Scientist: The starting design is an antibody Fv against a DUF2383 domain-containing protein from Bacillota.

The target is: MNKTNTDCSVEMLNEIYQAASMGVDGSELLINKTEDCDFSDILHEYWNRYNDIKKEAASLLSQKGEVPKGARSGEKAGLWMGVQMNTLKDKTSSHMAEMLIQGCTMGIIKSEKHKKAYQHADQACYRLEDKFLALQKQQIEDMKKFLS

The starting Fv is: VH: QVQLVQSGAEVKKPGSSVKVSCKASGGNINTYLISWVRQAPGQGLEWMGWIAPVAGTTNYAQKFQGRVIITADESSNTAYMELNSLKSEDTAVYYCAKFDMEDVRTPSGDDYNGLSIWGQGTMVTVSS VL: DIVLTQTPLSLPVSLGDQASISCRSSQSLLDSDGDTNLHWYLQKPGQSPKLLIYKVSNRFSGVPDRFSGSGSGTDFTLKISRVEAEDLGVYFCSQEDEFFIITFGAGTKLELK

Computed backbone of the complex, before any changes:
């Protein structure tokens, strides 16, 4: 884990970009499937907030002369979320909330491990990761309100 | 090296509860996914549930839903499993175990490679 | 629910024998990412289980190369090319789904004849 500061920042930002992209894609898929207006409204809120993080990660990458590269690394994570949502058999808000809670749980664990793996990244990277972590934790709490 | 050290053996009466502790060293339990697995004498392994302390989330096996409570205390680096309304068939060794979350192919940590670290086990005997 | 069926339940051997243990799943374990979360554990007498093979064929750190795993879909095999005394114990296969719900096989006891 003795990477240069620039290498750690770029890698960390790409992982944040991918995680936020998964949040955007997952929100869109569920918005298109839910019939619960309150659930739809909160999914749109998270769609917007994940997009903001995605844009901030891309902006920080651009400042370093990089374009987001997470398509290859994030294809696995994005495919996991997309496949789960596309094969959804139980379309209740309770079931969708359970899926989102588990997805956010795994995302939080990965983000905490990224902070340890990228020990010498720029402070802006850690601040963005913390923003993403806070968003994921809040989403878990909001989704619990829809559990039956 | 990460280690999980569990509390000592317990003898309990039917109808009571037991709470087994699992203290981590060499790492921070907050980033772990900790499972609880039990083994009745002469029997196989039975998954009970897991906790992700950093996210504050749990998942319980259907068989134990309503009787098991899994918690963690970040300040003491310790996970706990409480099993209520004990019966004689709950006599078992109870293990905590940590999922291996190493990504040997990317730095992202996407891969989960089984239960790599196990506690030493805690014998719980339920008898009248 | 996914069921893992191990055969045989007991496998008597002589030291130096080749041993083969089967684990069959009630449904395919190939996940959407192309991964197969099928793992093998060894529990020696009086000890906790220890991870031996992860994701079908990968040896965990410190596991001798006489252990190999193979298989795909629903059929999986653990092989020991030359059994040593330290290999005796109970072997469990396991799987977990995308929510980390774990299922274990019933175990295969590797023991001396």
């Amino acid at each position: 884990m003795n990477k240069t500061n620039t290498d750690c920042s770029v890698e960390m930002l790409n992982e944040i970009y991918q995680a936020a992209s998964m949040g955007v894609d997952g929100s869109e898929l569920l918005i298109n499937k839910t019939e619960d207006c309150d659930f739809s409204d909160i999914l749109h809120e998270y769609w917007n907030r994940y997009n903001d993080i995605k844009k901030e990660a891309a902006s920080l990458l651009s400042q370093k002369g990089e374009v987001p590269k997470g398509a290859r690394s994030g294809e696995k994570a994005g495919l996991w979320m997309g496949v789960q949502m596309n094969t959804l058999k139980d379309k209740t808000s309770s079931h969708m909330a359970e899926m989102l809670i588990q997805g956010c749980t795994m995302g939080i664990i990965k983000s905490e491990k990224h902070k340890k793996a990228y020990q010498h990244a720029d402070q802006a990277c850690y601040r963005l990761e913390d923003k993403f972590l806070a968003l994921q934790k809040q989403q878990i709490e909001d989704m619990k309100k829809f559990l039956s | 090296q990460v280690q999980l050290v569990q509390s000592g053996a317990e003898v309990k009466k039917p109808g009571s509860s037991v709470k087994v502790s699992c203290k981590a060293s060499g790492g921070n339990i907050n980033t772990y996914l900790i499972s609880w697995v039990r083994q009745a004498p002469g029997q196989g392994l039975e998954w009970m549930g897991w906790i992700a302390p950093v996210a504050g989330t749990t998942n319980y096996a259907q068989k134990f839903q309503g009787r098991v409570i899994i918690t963690a205390d970040e300040s003491s680096n310790t996970a706990y499993m409480e099993l209520n309304s004990l019966k004689s068939e709950d006599t078992a060794v109870y293990y905590c175990a940590k999922f291996d979350m190493e990504d040997v192919r990317t730095p992202s940590g996407d891969d989960y490679n089984g239960l790599s670290i196990w506690g030493q086990g805690t014998m719980v005997t339920v008898s009248s | 629910d996914i069921v893992l069926t191990q055969t045989p339940l007991s496998l008597p051997v002589s030291l130096g024998d080749q041993a083969s243990i089967s684990c069959r799943s009630s449904q395919s374990l190939l996940d959407s990412d192309g991964d197969t979360n099928l793992h093998w554990y060894l529990q020696k007498p009086g000890q906790s289980p220890k991870l031996l093979i992860y994701k079908v064929s990968n040896r965990f750190s410190g596991v001798p190369d006489r252990f190999s795993g193979s298989g795909s879909g629903t059929d999986f095999t653990l092989k020991i090319s030359r059994v040593e005394a330290e290999d005796l114990g109970v072997y469990f296969c396991s799987q977990e789904d995308e929510f980390f719900i774990i299922t274990f096989g019933a175990g295969t006891k590797l023991e001396l004849k």

How does it sit?

Colleague: All the structures and binding changes here come from computer prediction, not from experiment. H: and L: mark the antibody's heavy and light chains, target residues have no prefix, and numbering is sequential along each chain.

The Fv mainly covers a helical stretch from M99 to E112. In CDR-H2, H:W50 lies against Q102, T105 and M106, H:V54 against I108, I109 and E112, and H:A55 against T105 and I108. H:T57 hydrogen-bonds to T105 and touches I140. In CDR-H3, H:M101 meets I109 and H:Y112 meets K110. In CDR-L3, L:F99 rests on M99 and Q102, L:F100 rests on M106, and L:E98 hydrogen-bonds to Q84.

Scientist: The first round is H:W50H + H:V54Y. What happens?

Colleague: Computed binding goes down sharply. The variant has no reliable pose, so its new contacts are unknown. Histidine offers less surface than tryptophan around M106, and tyrosine may be too bulky for valine's place beside I108 and I109. Either could be responsible.

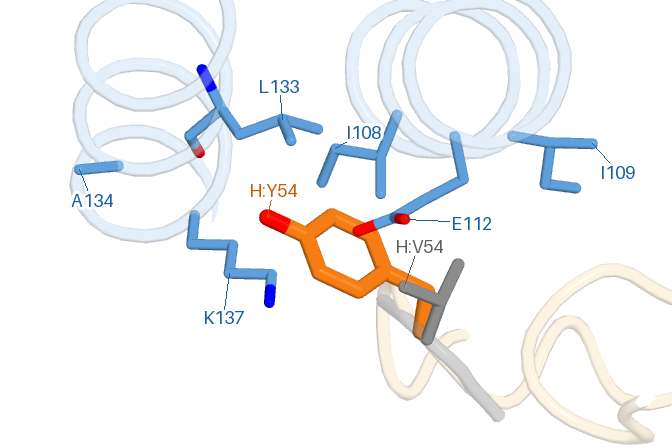
H:V54Y is overlaid on the earlier pose near I108, I109 and E112, with the old side chain gray, the new one orange and target residues blue. Dashes in these pictures mark polar contacts in a single prediction; the description keeps to bonds found in a majority of the models.

Scientist: What about H:L33H + L:E98K?

Colleague: The pair is predicted to be very harmful. H:L33, in CDR-H1, only grazes M106 and I109, but histidine would bring polar atoms to that greasy patch. Lysine reverses the charge of L:E98 and cannot accept a hydrogen bond from Q84. These remain possibilities, since the variant cannot be placed with confidence.

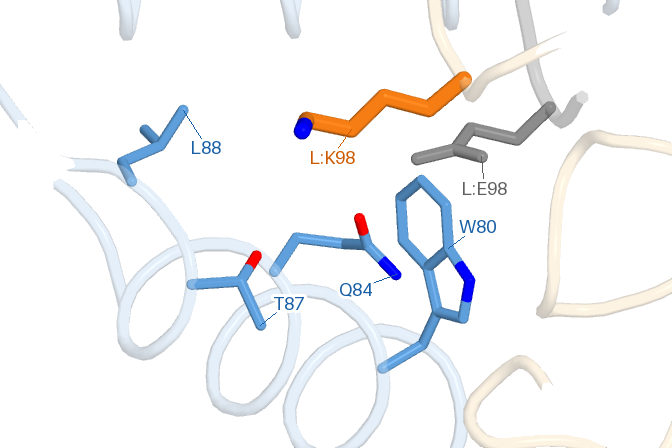
L:E98K is shown with target residues W80, Q84, T87 and L88.

Scientist: And H:V54G + H:A55S, both in CDR-H2?

Colleague: Predicted affinity decreases greatly, and no dependable pose emerges. Glycine removes the side chain that covers I108 and I109, while serine adds a hydroxyl where alanine meets T105 and I108. Lost hydrophobic packing is a plausible cause.

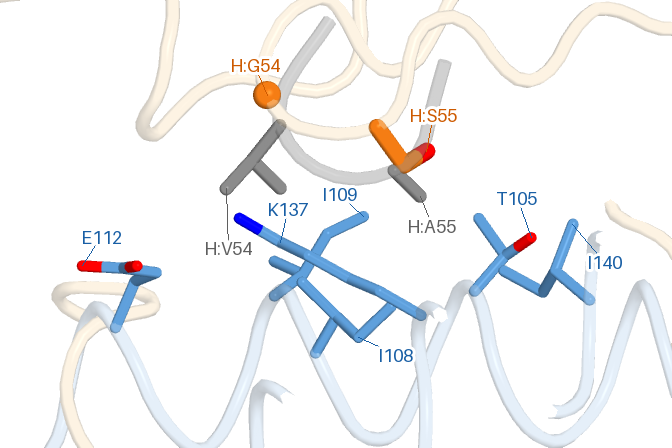
H:V54G + H:A55S is superimposed on the earlier pose beside T105, I108, I109 and E112.

Scientist: How does H:V54S + H:A55S compare with the starting design?

Colleague: Computed binding again goes far down, with the pose unresolved. Serine is less flexible than glycine, but still lacks valine's nonpolar branches for the two isoleucines. Because this round and the previous one share H:A55S, position 54 cannot be blamed alone.

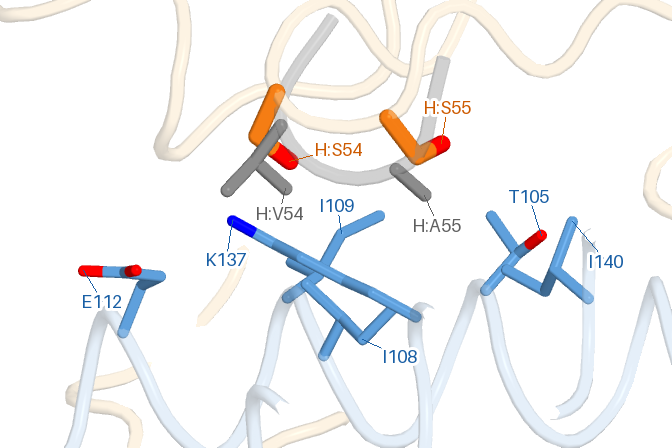
H:V54S + H:A55S is laid onto the earlier pose near T105, I108, I109 and E112.

Scientist: What does H:T57S do alone?

Colleague: It is predicted to be strongly harmful. Serine keeps a hydroxyl that could bond to T105 but lacks threonine's methyl group, which may matter for touching I140. The modelled placement is too uncertain to show which contacts survive.

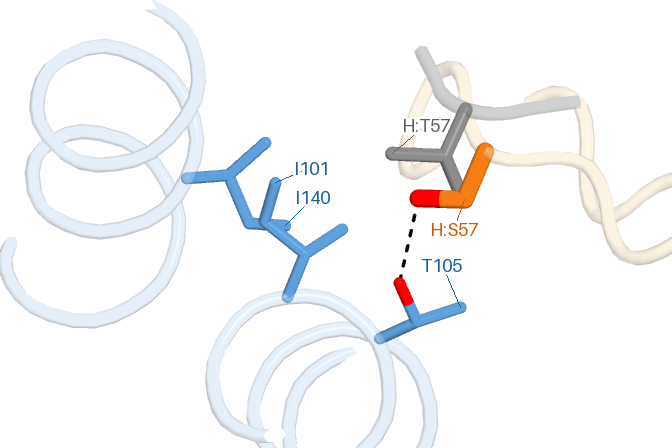
H:T57S appears with I101, T105 and I140.

Scientist: Next is L:F100M, in CDR-L3.

Colleague: Predicted affinity increases, making this the best design so far. The phenylalanine lay against M106, whereas methionine only brushes Q102. The Fv shifts: H:T31 gains contact with K113 and L:F99 with the target's E98, while H:W50 leaves M106. The slimmer, flexible side chain may help by letting the rest of the interface settle differently.

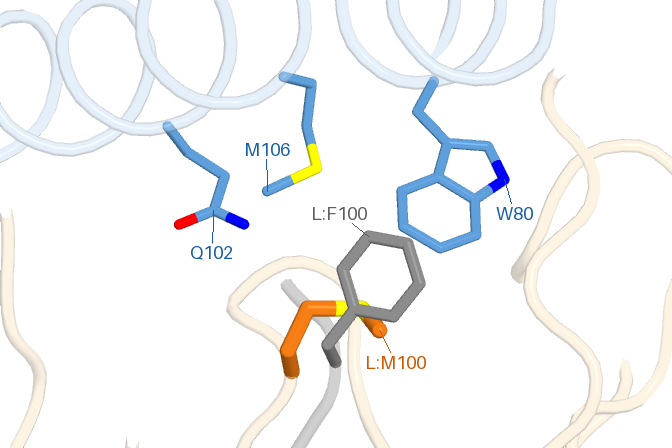
L:F100M is shown alongside W80, Q102 and M106.

Scientist: With L:F100M carried forward, what comes of L:E98G + L:F99L?

Colleague: Computed binding goes down steeply. By now L:E98 only skims Q84 and Q102, while L:F99 lies across the target's E98, M99 and Q102. Leucine lacks that flat ring and glycine could loosen the loop, though there is no trustworthy pose to check either idea against.

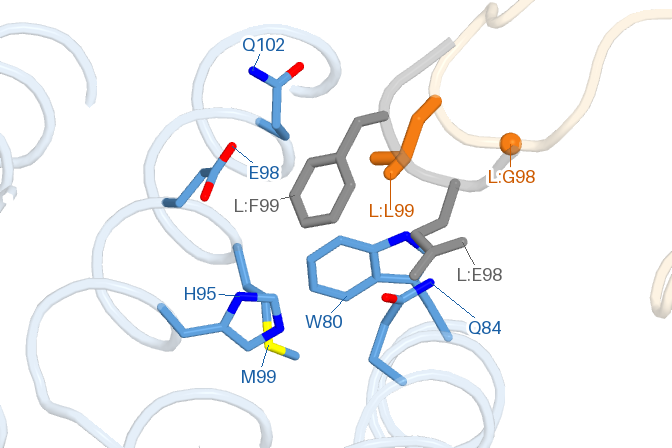
L:E98G + L:F99L is drawn with target residues Q84, E98, M99 and Q102.

Scientist: And H:T57S on this newer background?

Colleague: Predicted affinity decreases by a wide margin. This time there is a pose to read: serine keeps the hydrogen bond to T105 and nestles against that residue, but the I140 contact is gone. This suggests that the hydroxyl is not enough and that threonine's methyl supplies important packing.

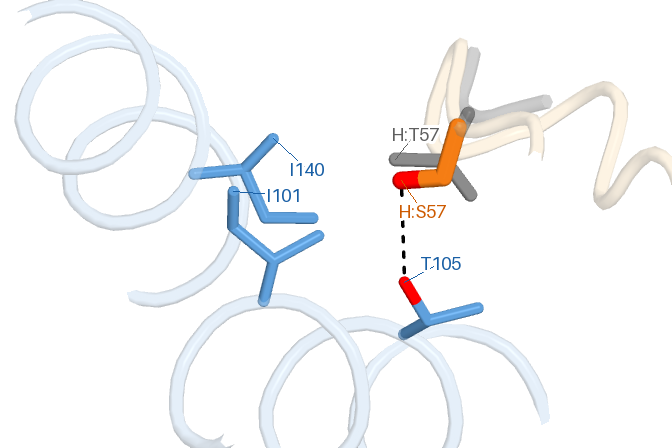
H:T57S is seen among I101, T105 and I140.

Scientist: What about H:D103Y + L:F99R?

Colleague: Together they are predicted to be very harmful, leaving no credible pose. H:D103, in CDR-H3, lightly touches K113, and tyrosine gives up a negative charge near that lysine. Arginine puts a positive charge where the L:F99 ring covers M99. This round cannot separate the two effects.

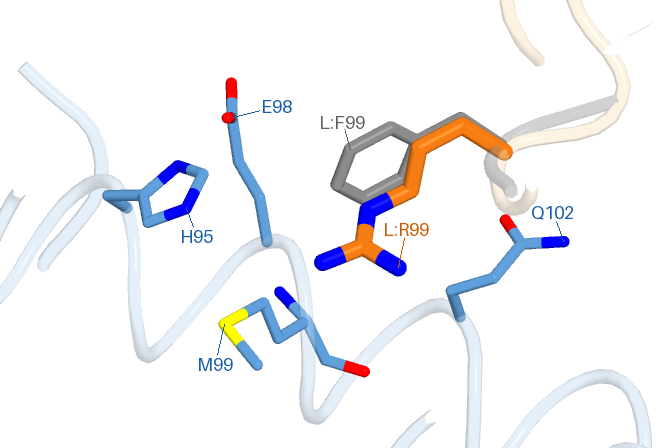
L:F99R is overlaid on the earlier pose with the target's H95, E98, M99 and Q102.

Scientist: How does H:T31Q + H:M101W fare?

Colleague: Computed binding goes down a long way. H:T31, in CDR-H1, contacts E112, K113 and K116, and glutamine keeps only K113. H:M101 rests on I109 and makes a backbone hydrogen bond to K113. Tryptophan spreads over M106, I109 and K113, but that bond disappears and the pose moves. The larger side chains may push the Fv out of a better fit.

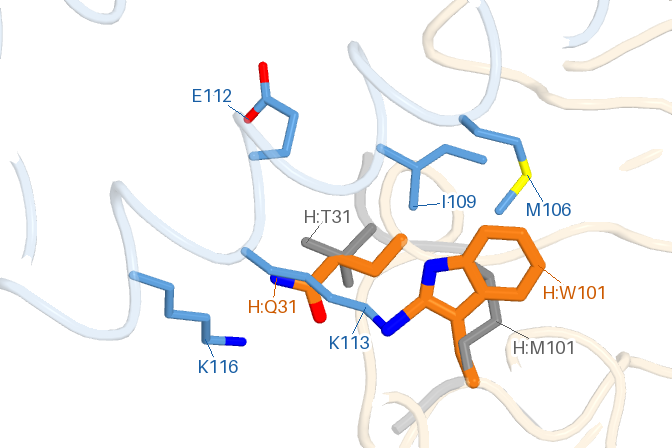
H:T31Q + H:M101W is shown with M106, I109, E112, K113 and K116.

Scientist: And L:F99R by itself?

Colleague: Predicted affinity decreases drastically, so this mutation needs no partner to do damage. Arginine might seem a match for the target's E98, yet no settled pose results. The site probably prefers a nonpolar ring against M99 and the carbon portions of E98 and Q102.

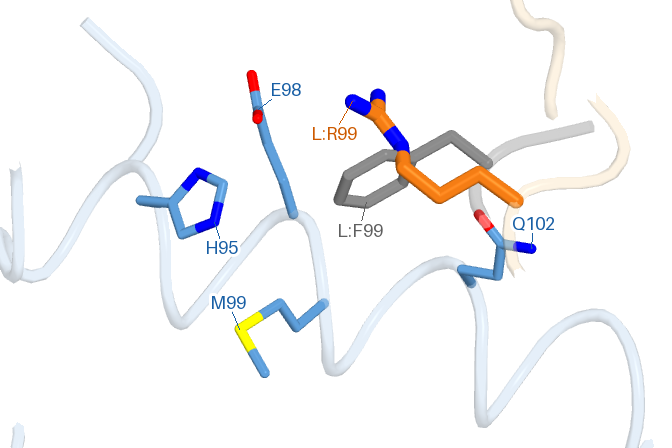
L:F99R appears beside target residues H95, E98, M99 and Q102.

Scientist: What happens with H:S108Y + H:D110H, in CDR-H3?

Colleague: The pair is predicted to be harmless but brings no real gain, so it is not kept. H:S108 has no lasting contact, whereas tyrosine reaches G23, W80, M81, L100 and G103. Histidine loses the faint touch of H:D110 on K110. As the pose shifts, H:V104 gains a backbone hydrogen bond to K110, H:P107 meets M22, and H:T31 leaves E112. The contacts do not explain why the added packing leaves computed binding about level.

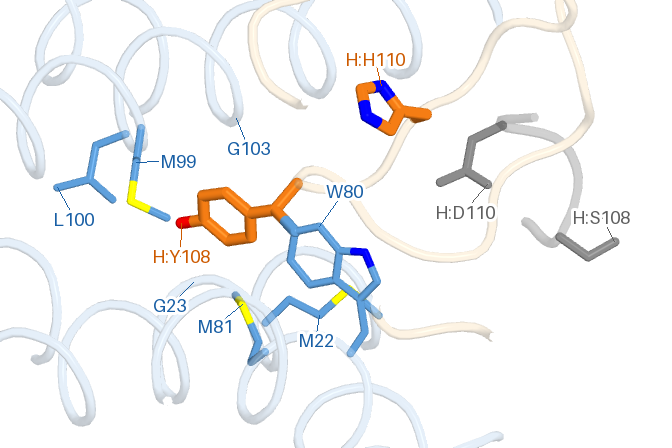
H:S108Y + H:D110H is shown near M22, G23, W80, M81, L100 and G103, with the old binder laid onto the new pose.

Scientist: And H:L33I + L:D33A?

Colleague: Computed binding goes up, and both join L:F100M in the best design so far. H:L33 only grazed M106, while isoleucine, branching closer to the backbone, sits against I109. In CDR-L1, L:D33 lay on the target's L79, and alanine makes no stable contact. H:T31 also loses E112. Better hydrophobic fit could explain the gain, as could removing a charge from beside a leucine, but neither mutation is tried alone.

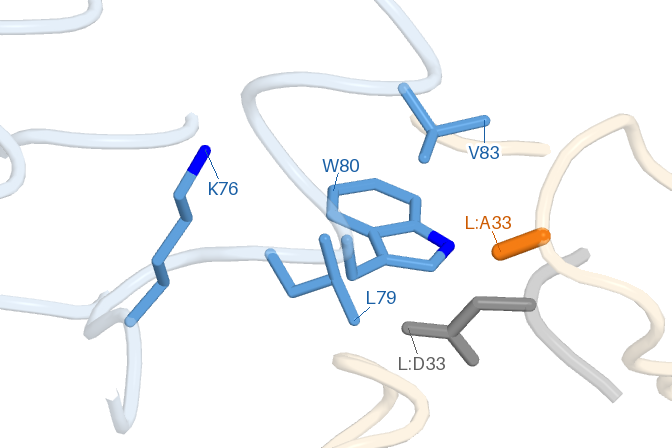
L:D33A is drawn with target residues K76, L79, W80 and V83.

Scientist: From there, what does H:W50F + L:F99W do?

Colleague: It is predicted to be highly harmful. At this stage H:W50 scarcely reaches Q102, while L:F99 lies against the target's H95, E98 and M99. Both positions stay aromatic, but the variant has no convincing pose. Tryptophan may crowd the L:F99 site, or the smaller ring at H:50 may support neighbouring loops less well.

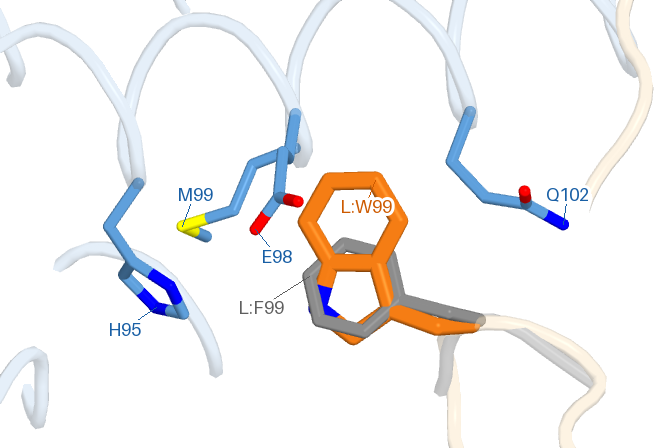
L:F99W is superimposed on the earlier pose by the target's H95, E98, M99 and Q102.

Scientist: Which design is best overall?

Colleague: The one carrying H:L33I + L:D33A + L:F100M. Its predicted binding is far better than the starting design's, and its interface is modelled with confidence.

Its sequence is: VH: QVQLVQSGAEVKKPGSSVKVSCKASGGNINTYIISWVRQAPGQGLEWMGWIAPVAGTTNYAQKFQGRVIITADESSNTAYMELNSLKSEDTAVYYCAKFDMEDVRTPSGDDYNGLSIWGQGTMVTVSS VL: DIVLTQTPLSLPVSLGDQASISCRSSQSLLDSAGDTNLHWYLQKPGQSPKLLIYKVSNRFSGVPDRFSGSGSGTDFTLKISRVEAEDLGVYFCSQEDEFMIITFGAGTKLELK

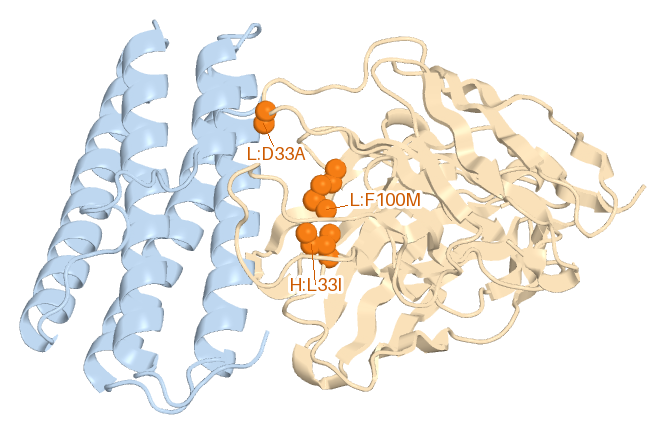
The whole final complex is shown with the target pale blue, the binder pale orange and the side chains that differ from the start as orange spheres.

Scientist: So what does this target want from a binder?

Colleague: The predictions favor modestly sized nonpolar side chains over M106, I108 and I109, supplied by H:I33, H:V54, H:A55 and H:M101. They favor threonine at H:57, which both bonds to T105 and reaches I140, and phenylalanine at L:99, against the target's H95, E98 and M99. Next door, at L:100, they prefer methionine to phenylalanine. Those three positions have the clearest evidence, from single mutations.

Around this core, H:D103 forms a salt bridge with K113, which H:T31 also touches. K110 takes a backbone hydrogen bond from H:E102 and lies against H:R105 and H:D111.

The predictions argue against trimming H:T57 to serine or putting arginine at L:99. Less certainly, because the mutations come in pairs, they disfavor making the hydrophobic patch more polar or changing the size of H:V54, H:M101 or L:F99. They appear to reward a close fit on this helix more than extra contact.